# A nanobody against an actinomycete carrier domain

The target is a carrier domain-containing protein from Actinomycetes, and the sequence used here may be only one domain of it.

Target sequence: MDRTIHAQVLDIVREALRLDDFDPAWDFFDLGADSLTVVRIVELVRDRCGADVWITDAFDAPDVDAFAELAATRGPAADGNSAPAPVDAP

Starting nanobody: QVQLQESGGGLVQAGGSLRLSCATSTHISDDQLFAWFRQAPGKEREFVAVLIVGIGYIDYANSVKNRFTISRDNAKNTVYLQMNSLKPEDTAVYYCAAVLLSEWSRRGSPKYNWGQGTQVTVSS

The predicted pose of the binder on its target:
Amino acid sequence: MDRTIHAQVLDIVREALRLDDFDPAWDFFDLGADSLTVVRIVELVRDRCGADVWITDAFDAPDVDAFAELAATRGPAADGNSAPAPVDAP
Amino acid sequence: QVQLQESGGGLVQAGGSLRLSCATSTHISDDQLFAWFRQAPGKEREFVAVLIVGIGYIDYANSVKNRFTISRDNAKNTVYLQMNSLKPEDTAVYYCAAVLLSEWSRRGSPKYNWGQGTQVTVSS
């Protein structure tokens, strides 16, 4: 296994959206994802990468690359990990 | 614009229970996501629970899984957070947040509508 978590997340996104390739600087909306697809992506990232990420992280990410980087920082399960607040919080 | 009002916070001993309410100014619709977040003093606001109304998707932060339950009552335009087996580390201001998924699906990061928060204090 020589893939990073970042690379694994990009592969998951490509599979879930059925894309041959895509620009990770685009957000999930630009790539045509709906909420069910984003849920599936987040679940696959947790299952395959062991990353402690939540659906709110995906909704808050400015682009797919940012979500993949977040997942890479939250690698194989740690206790009690929680998503940071959305960027527009009060 | 949707307005949110949290209530139900208070002081409770460890092992106790509280139910938080989030009253919304509009109907609860299938196009909405609701979430609970919390912020302890000196810490960043953190995710607690999420509900996507139309598909019935529910998830929880690992620290609260099996102790907290998110639910809703459409007739009362209210989302709830039932908190059981409370611990001192659950002490925080709890915030309800909402977003329309149609706005999310057109643009980048969603713009959450936030309530004012309600204090939960769990004494040891």
């Amino acid at each position: 296994m020589d893939r990073t978590i970042h690379a694994q997340v990009l592969d998951i996104v490509r599979e879930a959206l059925r894309l041959d390739d895509f620009d990770p600087a685009w957000d999930f909306f630009d790539l045509g994802a709906d909420s069910l697809t984003v849920v599936r992506i987040v679940e696959l990232v947790r299952d395959r990468c062991g990353a402690d990420v939540w659906i709110t992280d995906a909704f808050d990410a400015p682009d797919v690359d940012a979500f993949a980087e977040l997942a890479a920082t939250r690698g194989p399960a740690a206790d009690g990990n929680s998503a940071p607040a959305p960027v527009d919080a009060p | 614009q949707v307005q949110l009002q949290e209530s139900g916070g208070g002081l409770v001993q460890a092992g106790g229970s509280l139910r938080l309410s989030c009253a919304t100014s509009t109907h609860i619709s299938d196009d909405q996501l609701f979430a609970w977040f919390r912020q302890a003093p000196g810490k960043e606001r953190e995710f607690v629970a999420v509900l996507i109304v139309g598909i019935g998707y529910i998830d929880y932060a690992n620290s609260v899984k099996n102790r907290f339950t998110i639910s809703r009552d459409n007739a009362k335009n209210t989302v709830y957070l039932q908190m059981n087996s409370l611990k001192p580390e659950d002490t925080a201001v709890y915030y309800c947040a909402a977003v329309l998924l149609s706005e999310w699906s057109r643009r980048g990061s969603p713009k959450y509508n936030w309530g004012q928060g309600t204090q939960v204090t769990v004494s040891s």

The site is a largely helical face on which target I55, T56 and F59 form a mostly hydrophobic patch. Target F29 and D27 lie toward one side, and V39, E43 and R46 toward another. The nanobody covers this face with its three binding loops, CDR1 to CDR3, while its framework meets the target's proline- and alanine-rich tail.

Residues are numbered sequentially along each chain, without an antibody numbering scheme. All structures, and all gains and losses in binding, are computed and have not been checked by experiment. Every change is in the nanobody, and each variant is built on and compared with the parent, meaning the best design so far.

## The loops over target F29 and F59

The combination of I52L in CDR2 with W104H and S105N in CDR3 is computed to be favorable. Binder L52 keeps the isoleucine's contacts with target I55 and F59, and N105 lies against target F29 as the serine does. The smaller H104 holds on to target F29 and F59 but gives up the tryptophan's contacts with F28 and V38 and its hydrogen bond to the F59 backbone. These contacts do not explain the gain, and no single change can be credited. This variant becomes the parent.

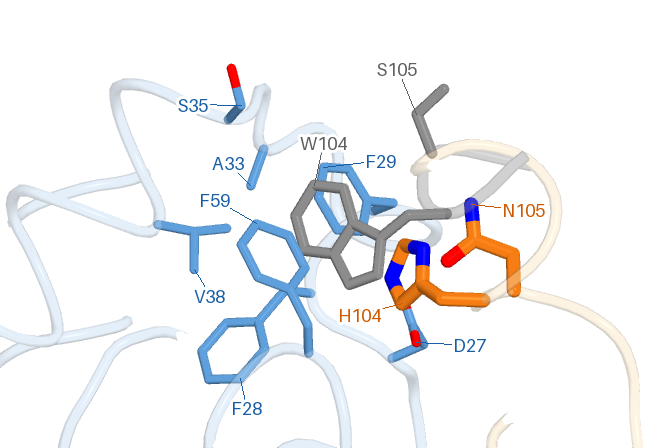
W104H and S105N near target F28, F29, V38 and F59, with old side chains in gray, new ones in orange and target residues in blue. In every panel, a dashed line is a polar contact in that particular model; a bond that most other predictions lack is treated as absent in the text.

L33V, H104G and N105R together are computed to be strongly unfavorable. In CDR1, V33 still reaches target F59, but glycine leaves nothing at 104 to cover target F29 and F59, and R105 only grazes target D30. The nanobody shifts, and framework R45 loses its backbone hydrogen bond with target A85. The parent is retained.

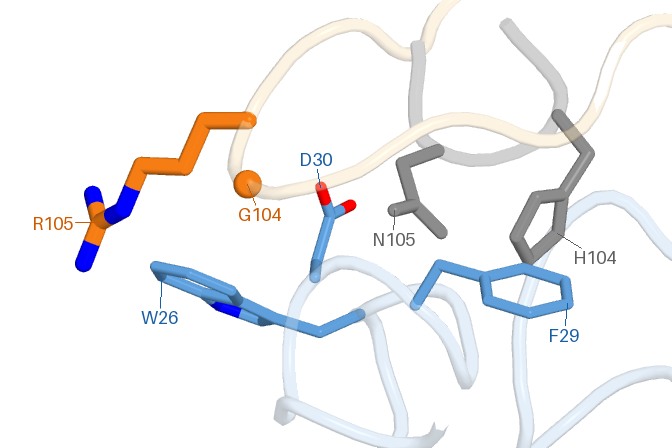
N105R and H104G near target W26, F29 and D30, with the old binder superimposed on the new pose.

Joining L33V and H104G to Y112F is computed to be unfavorable. Binder F112 lies on target T56 and F59, without the parent's hydrogen bonds to T56 and D88. Again G104 has no lasting contact, the nanobody moves and the bond to target A85 goes. The shared pair of changes probably causes the shift, and neither is kept, nor is Y112F.

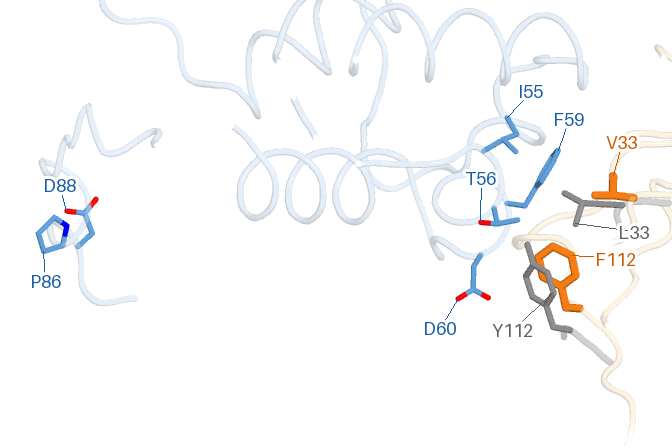
Y112F and L33V with target I55, T56, F59, D60 and P86.

## The CDR2 edge and the CDR3 flank

For I55T, D59E and Y112W, the computed effect is strongly unfavorable. Binder T55 still touches target L36, and binder E59 preserves the salt bridge to target R46 while adding a hydrogen bond to the target I55 backbone. Binder W112 trades the tyrosine's hydrogen bonds to target T56 and D88 for one to D60. So much survives that the size of the loss is hard to explain, and the parent stands.

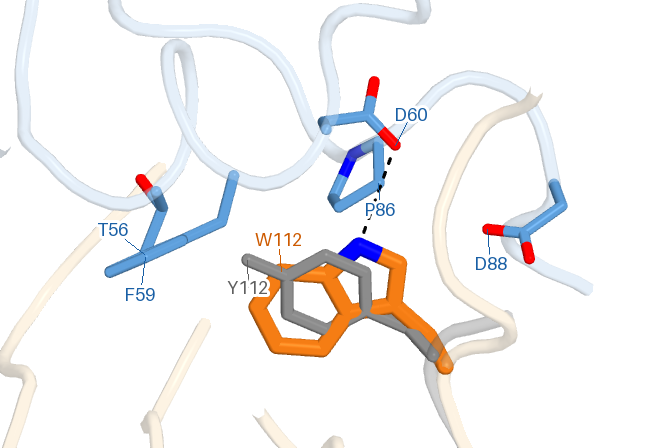
Y112W among target T56, F59, D60, P86 and D88.

Within CDR3, L101V, H104I and P110Y are computed to be strongly unfavorable and are dropped. In the parent, L101 and H104 both rest on target F59, while P110 just brushes target D60 and D88. The variant has no reliable placement on the target, so its contacts cannot be read. Altering two neighbors of target F59 at once may disturb how the loop fits around that ring.

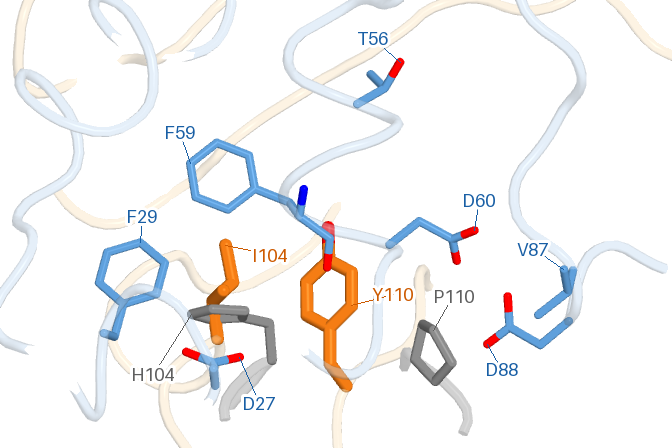
P110Y and H104I near target F29, F59 and D60, with the variant superimposed on the earlier design's pose.

A variant with L33T, Y57K and Y112R is also computed to be strongly unfavorable. The parent's Y57 covers target V39 and I55 and hydrogen-bonds to E43, while its Y112 rests on target D60 and P86. Lysine and arginine could in principle pair with those acids, but they lack the flat rings, and threonine puts a polar group beside target F59. No dependable binding mode emerges, and the parent stays.

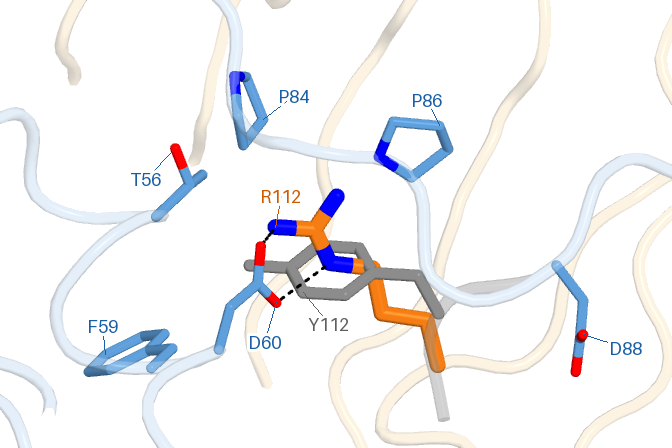
Y112R near target T56, D60, P86 and D88.

At the same positions, L33N, Y57F and Y112W are computed to be unfavorable by a wide margin. Both sites stay aromatic, but F57 lacks the hydroxyl that binds target E43, and N33 offers an amide to the nonpolar target F59. Either could matter, though the modelled complex is too uncertain to tell. The set is discarded.

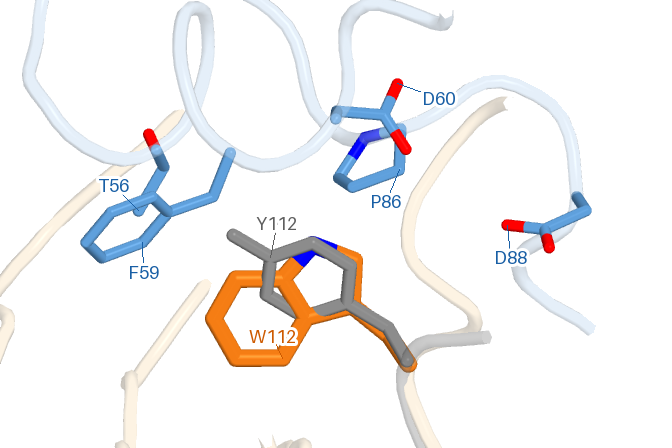
Y112W beside target T56, F59, D60 and P86.

L33V, Y57W and L101V are computed to be strongly unfavorable as a group. Binder W57 still covers target V39 and I55 but makes no hydrogen bond to E43. Binder V33 remains on target F59, whereas V101 leaves it for F29. Thinner cover over target F59 and the missing bond are plausible costs, and the parent is unchanged.

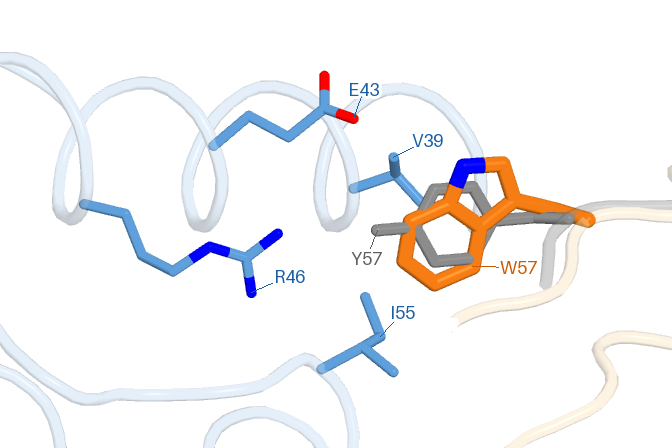
Y57W with target V39, E43, R46 and I55.

With V50I, Y57F and N105S, the outcome is again computed to be strongly unfavorable. Binder V50 sits against target I55 and T56 in the parent, where an extra carbon may be hard to fit. Y57F removes the hydroxyl facing target E43, and N105S restores the starting serine by target F29. Without a trustworthy model of the complex these effects cannot be separated, and none of the changes is kept.

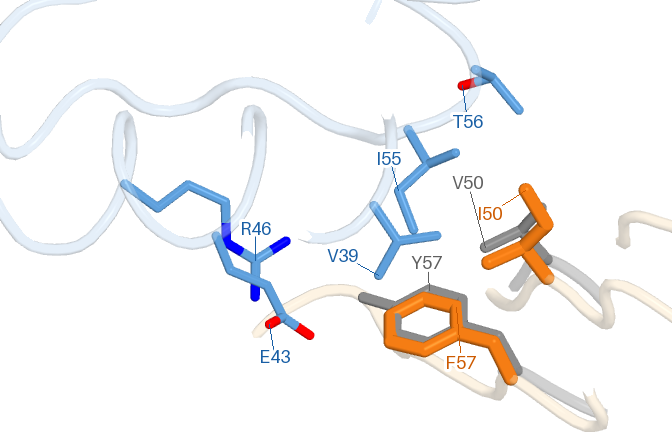
Y57F and V50I near target V39, E43, I55 and T56.

## The hydrophobic patch and its aromatic neighbors

L33F, V50S and P110Y are computed to be unfavorable. Binder F33 spreads across target I55, T56 and F59, and Y110 reaches F59. However, S50 hardly meets target I55 and T56, binder F37 loses T56, and binder L52 loses I55. The added rings seem not to repay the looser fit around them, so the parent remains.

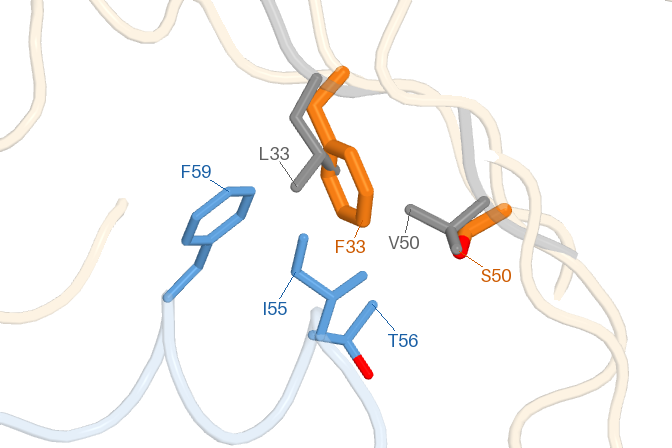
L33F and V50S against target I55, T56 and F59.

Combining L33F with V50I and I55A is computed to be strongly unfavorable. This enlarges two side chains facing the central patch and trims binder I55, which touches target L36 in the parent. Crowding at the center or lost edge contact could be responsible, but the prediction settles on no clear arrangement. The variant is set aside.

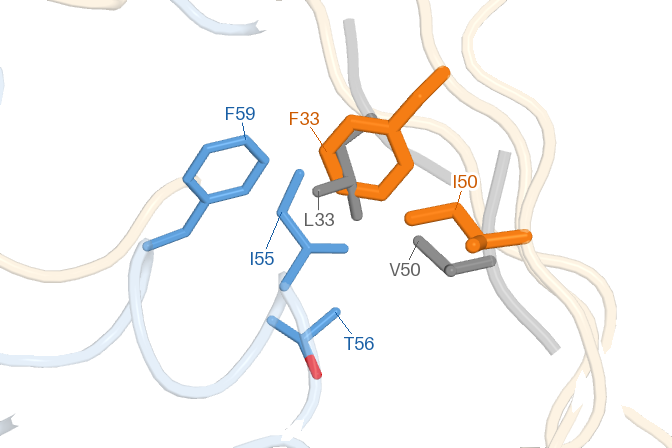
L33F and V50I near target I55, T56 and F59.

The changes Y57K, N105F and Y112K are computed to be strongly unfavorable. A phenylalanine at 105 might be expected to suit target F29, but it arrives with lysines in place of the tyrosines that bind target E43 and T56. The complex is poorly defined, so little is learned about F105 itself, and the parent is kept.

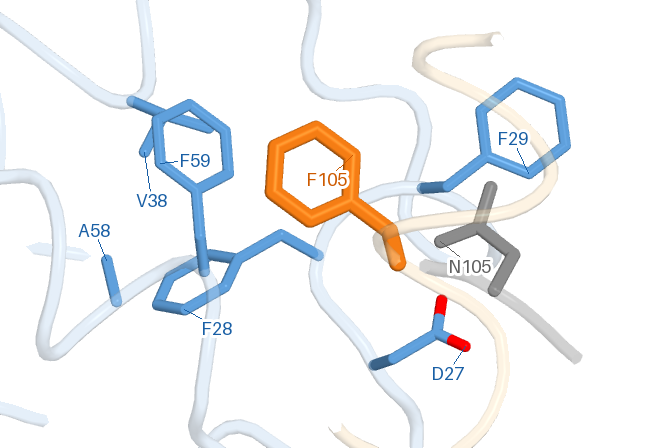
N105F near target F28, F29, V38 and F59.

L101Y, N105R and P110V are computed to be unfavorable. Binder Y101 keeps target F59 and adds S35, R105 stays on target F29, and V110 loses the proline's faint contacts. Framework R45 also parts from target A89. These modest differences offer no clear cause, and the variant is not taken forward.

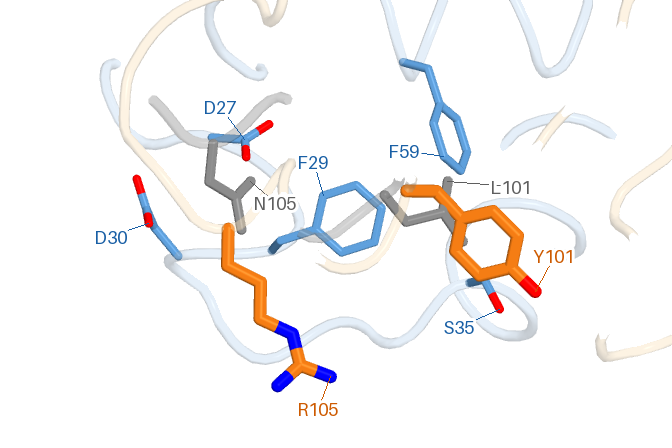
N105R and L101Y with target F29, S35 and F59.

## The polar rim

D59A, H104Y and P110Y are computed to be strongly unfavorable, leaving the parent in place. Alanine cannot form the salt bridge that binder D59 makes with target R46, and the tyrosines add bulk to CDR3 near target F29 and F59. The missing charge is a reasonable suspect, although no credible bound structure is available to support that reading.

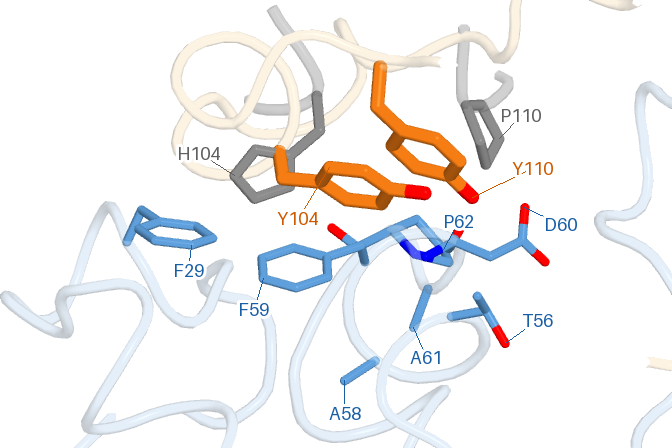
P110Y and H104Y near target F29, F59 and D60, with the variant overlaid on the earlier design's pose.

Taken together, L33P, V50I and D59T are computed to be strongly unfavorable. Binder P33 loses target F59, I50 exchanges target T56 for F59, and T59 forms no salt bridge with target R46. The nanobody slides, pulling framework F37 off target T56 and breaking the backbone bond to A85. New CDR3 contacts with target F29 and F59 apparently do not compensate, and the changes are dropped.

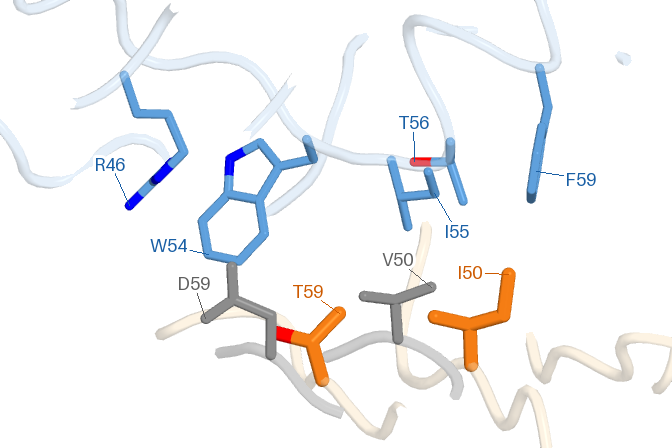
V50I and D59T with target R46, W54, I55, T56 and F59.

The computed result for Y57D, K111N and Y112H is strongly unfavorable. Binder D57 replaces a hydrogen-bonding ring with a negative charge near target E43, which could be repulsive. N111 removes a positive charge that lightly touches target D88, and H112 offers less surface to target P86. The placement is too doubtful to test these ideas, and the parent holds.

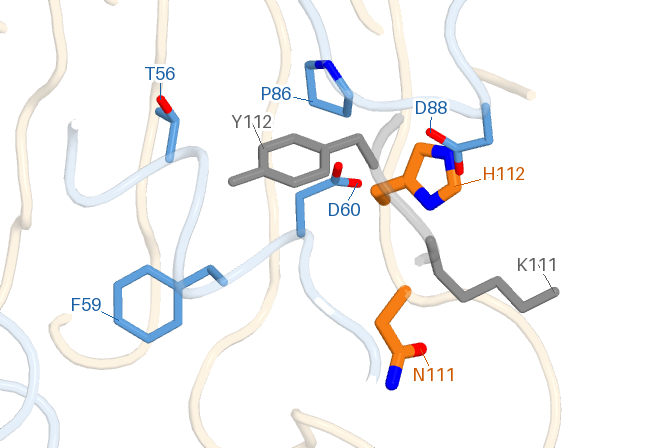
Y112H and K111N near target T56, D60, P86 and D88, with the variant overlaid on the earlier design's pose.

L33F, D59Q and K111R are computed to be strongly unfavorable as well. Binder F33 stays on target F59, and R111 finds no stable partner. Binder Q59 touches target W54 and hydrogen-bonds to the target I55 backbone, but loses the salt bridge to R46. That charge may matter, yet the earlier glutamate variant keeps the bridge and also fares badly. The parent is retained.

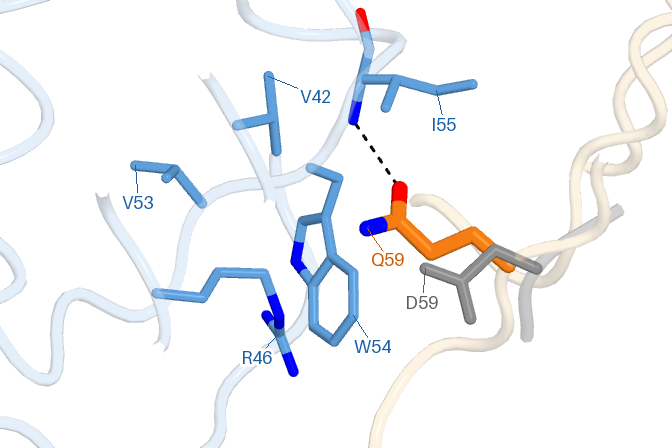
D59Q with target R46, W54 and I55.

In CDR3, V99I, P110R and Y112F are computed to be favorable. Where the proline makes only glancing contacts, R110 forms a salt bridge with target D27, lies against F29 and hydrogen-bonds to the F59 backbone. Arginine suits this spot, with a nonpolar stem for the ring and a charged tip for the acid. Binder I99 just reaches target F59, and F112 rests on target T56, D60 and P86 without the former hydrogen bonds. R110 is the likeliest source of the gain, though it is not tested alone. All three changes are carried forward.

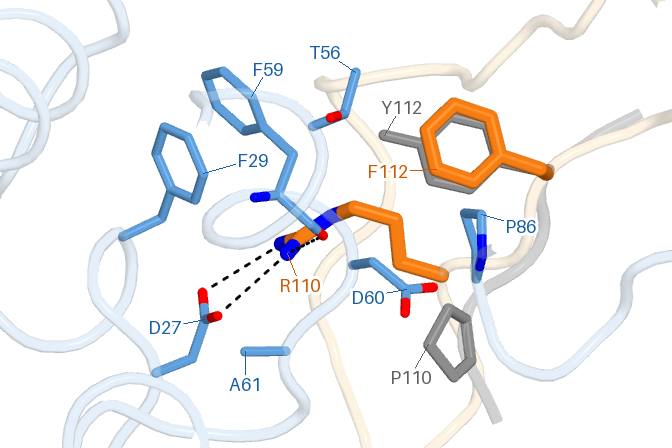
Y112F and P110R with target D27, F29, T56, F59, D60 and P86.

## The whole interface

This last variant is the best overall, carrying I52L, V99I, W104H, S105N, P110R and Y112F. Its interface is modelled with confidence, and its predicted binding is far more favorable than that of the starting nanobody.

Final sequence: QVQLQESGGGLVQAGGSLRLSCATSTHISDDQLFAWFRQAPGKEREFVAVLLVGIGYIDYANSVKNRFTISRDNAKNTVYLQMNSLKPEDTAVYYCAAILLSEHNRRGSRKFNWGQGTQVTVSS

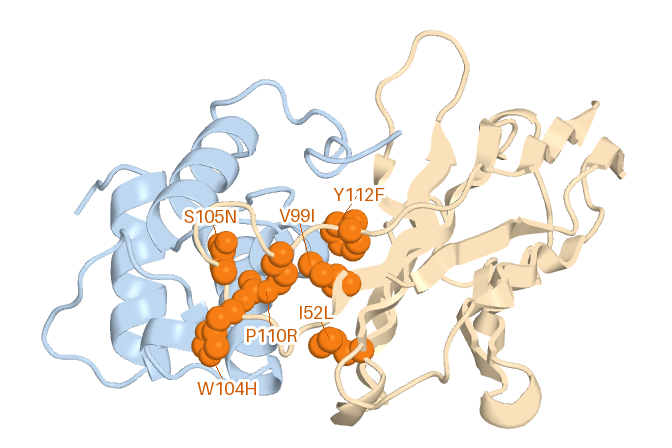
The final complex, with the target in pale blue, the binder in pale orange and side chains that differ from the start as orange spheres.

The predictions favor a close, mostly aliphatic cover over target I55, T56 and F59, supplied by binder L33, V50, L52 and L101. Framework F37 and F47 support it at target T56, while binder R45 and W114 hold the target's tail. Around this center, the preferred design has a tyrosine at 57 for target V39, I55 and E43, an aspartate at 59 for target R46, and a histidine at 104 for target F29. It also has arginines at 107 and 110 for target D63 and D27, and a phenylalanine or tyrosine at 112 against target P86, where the hydroxyl appears dispensable.

The predictions argue against resizing or adding polarity at binder 33 and 50, replacing Y57 or D59, shortening L101, stripping the side chain from 104, or putting a charge at 112. Because every variant combines several changes, these are tendencies rather than isolated effects. On this target they favor preserving the central fit and adding complementary charge where a loop position has little contact to lose.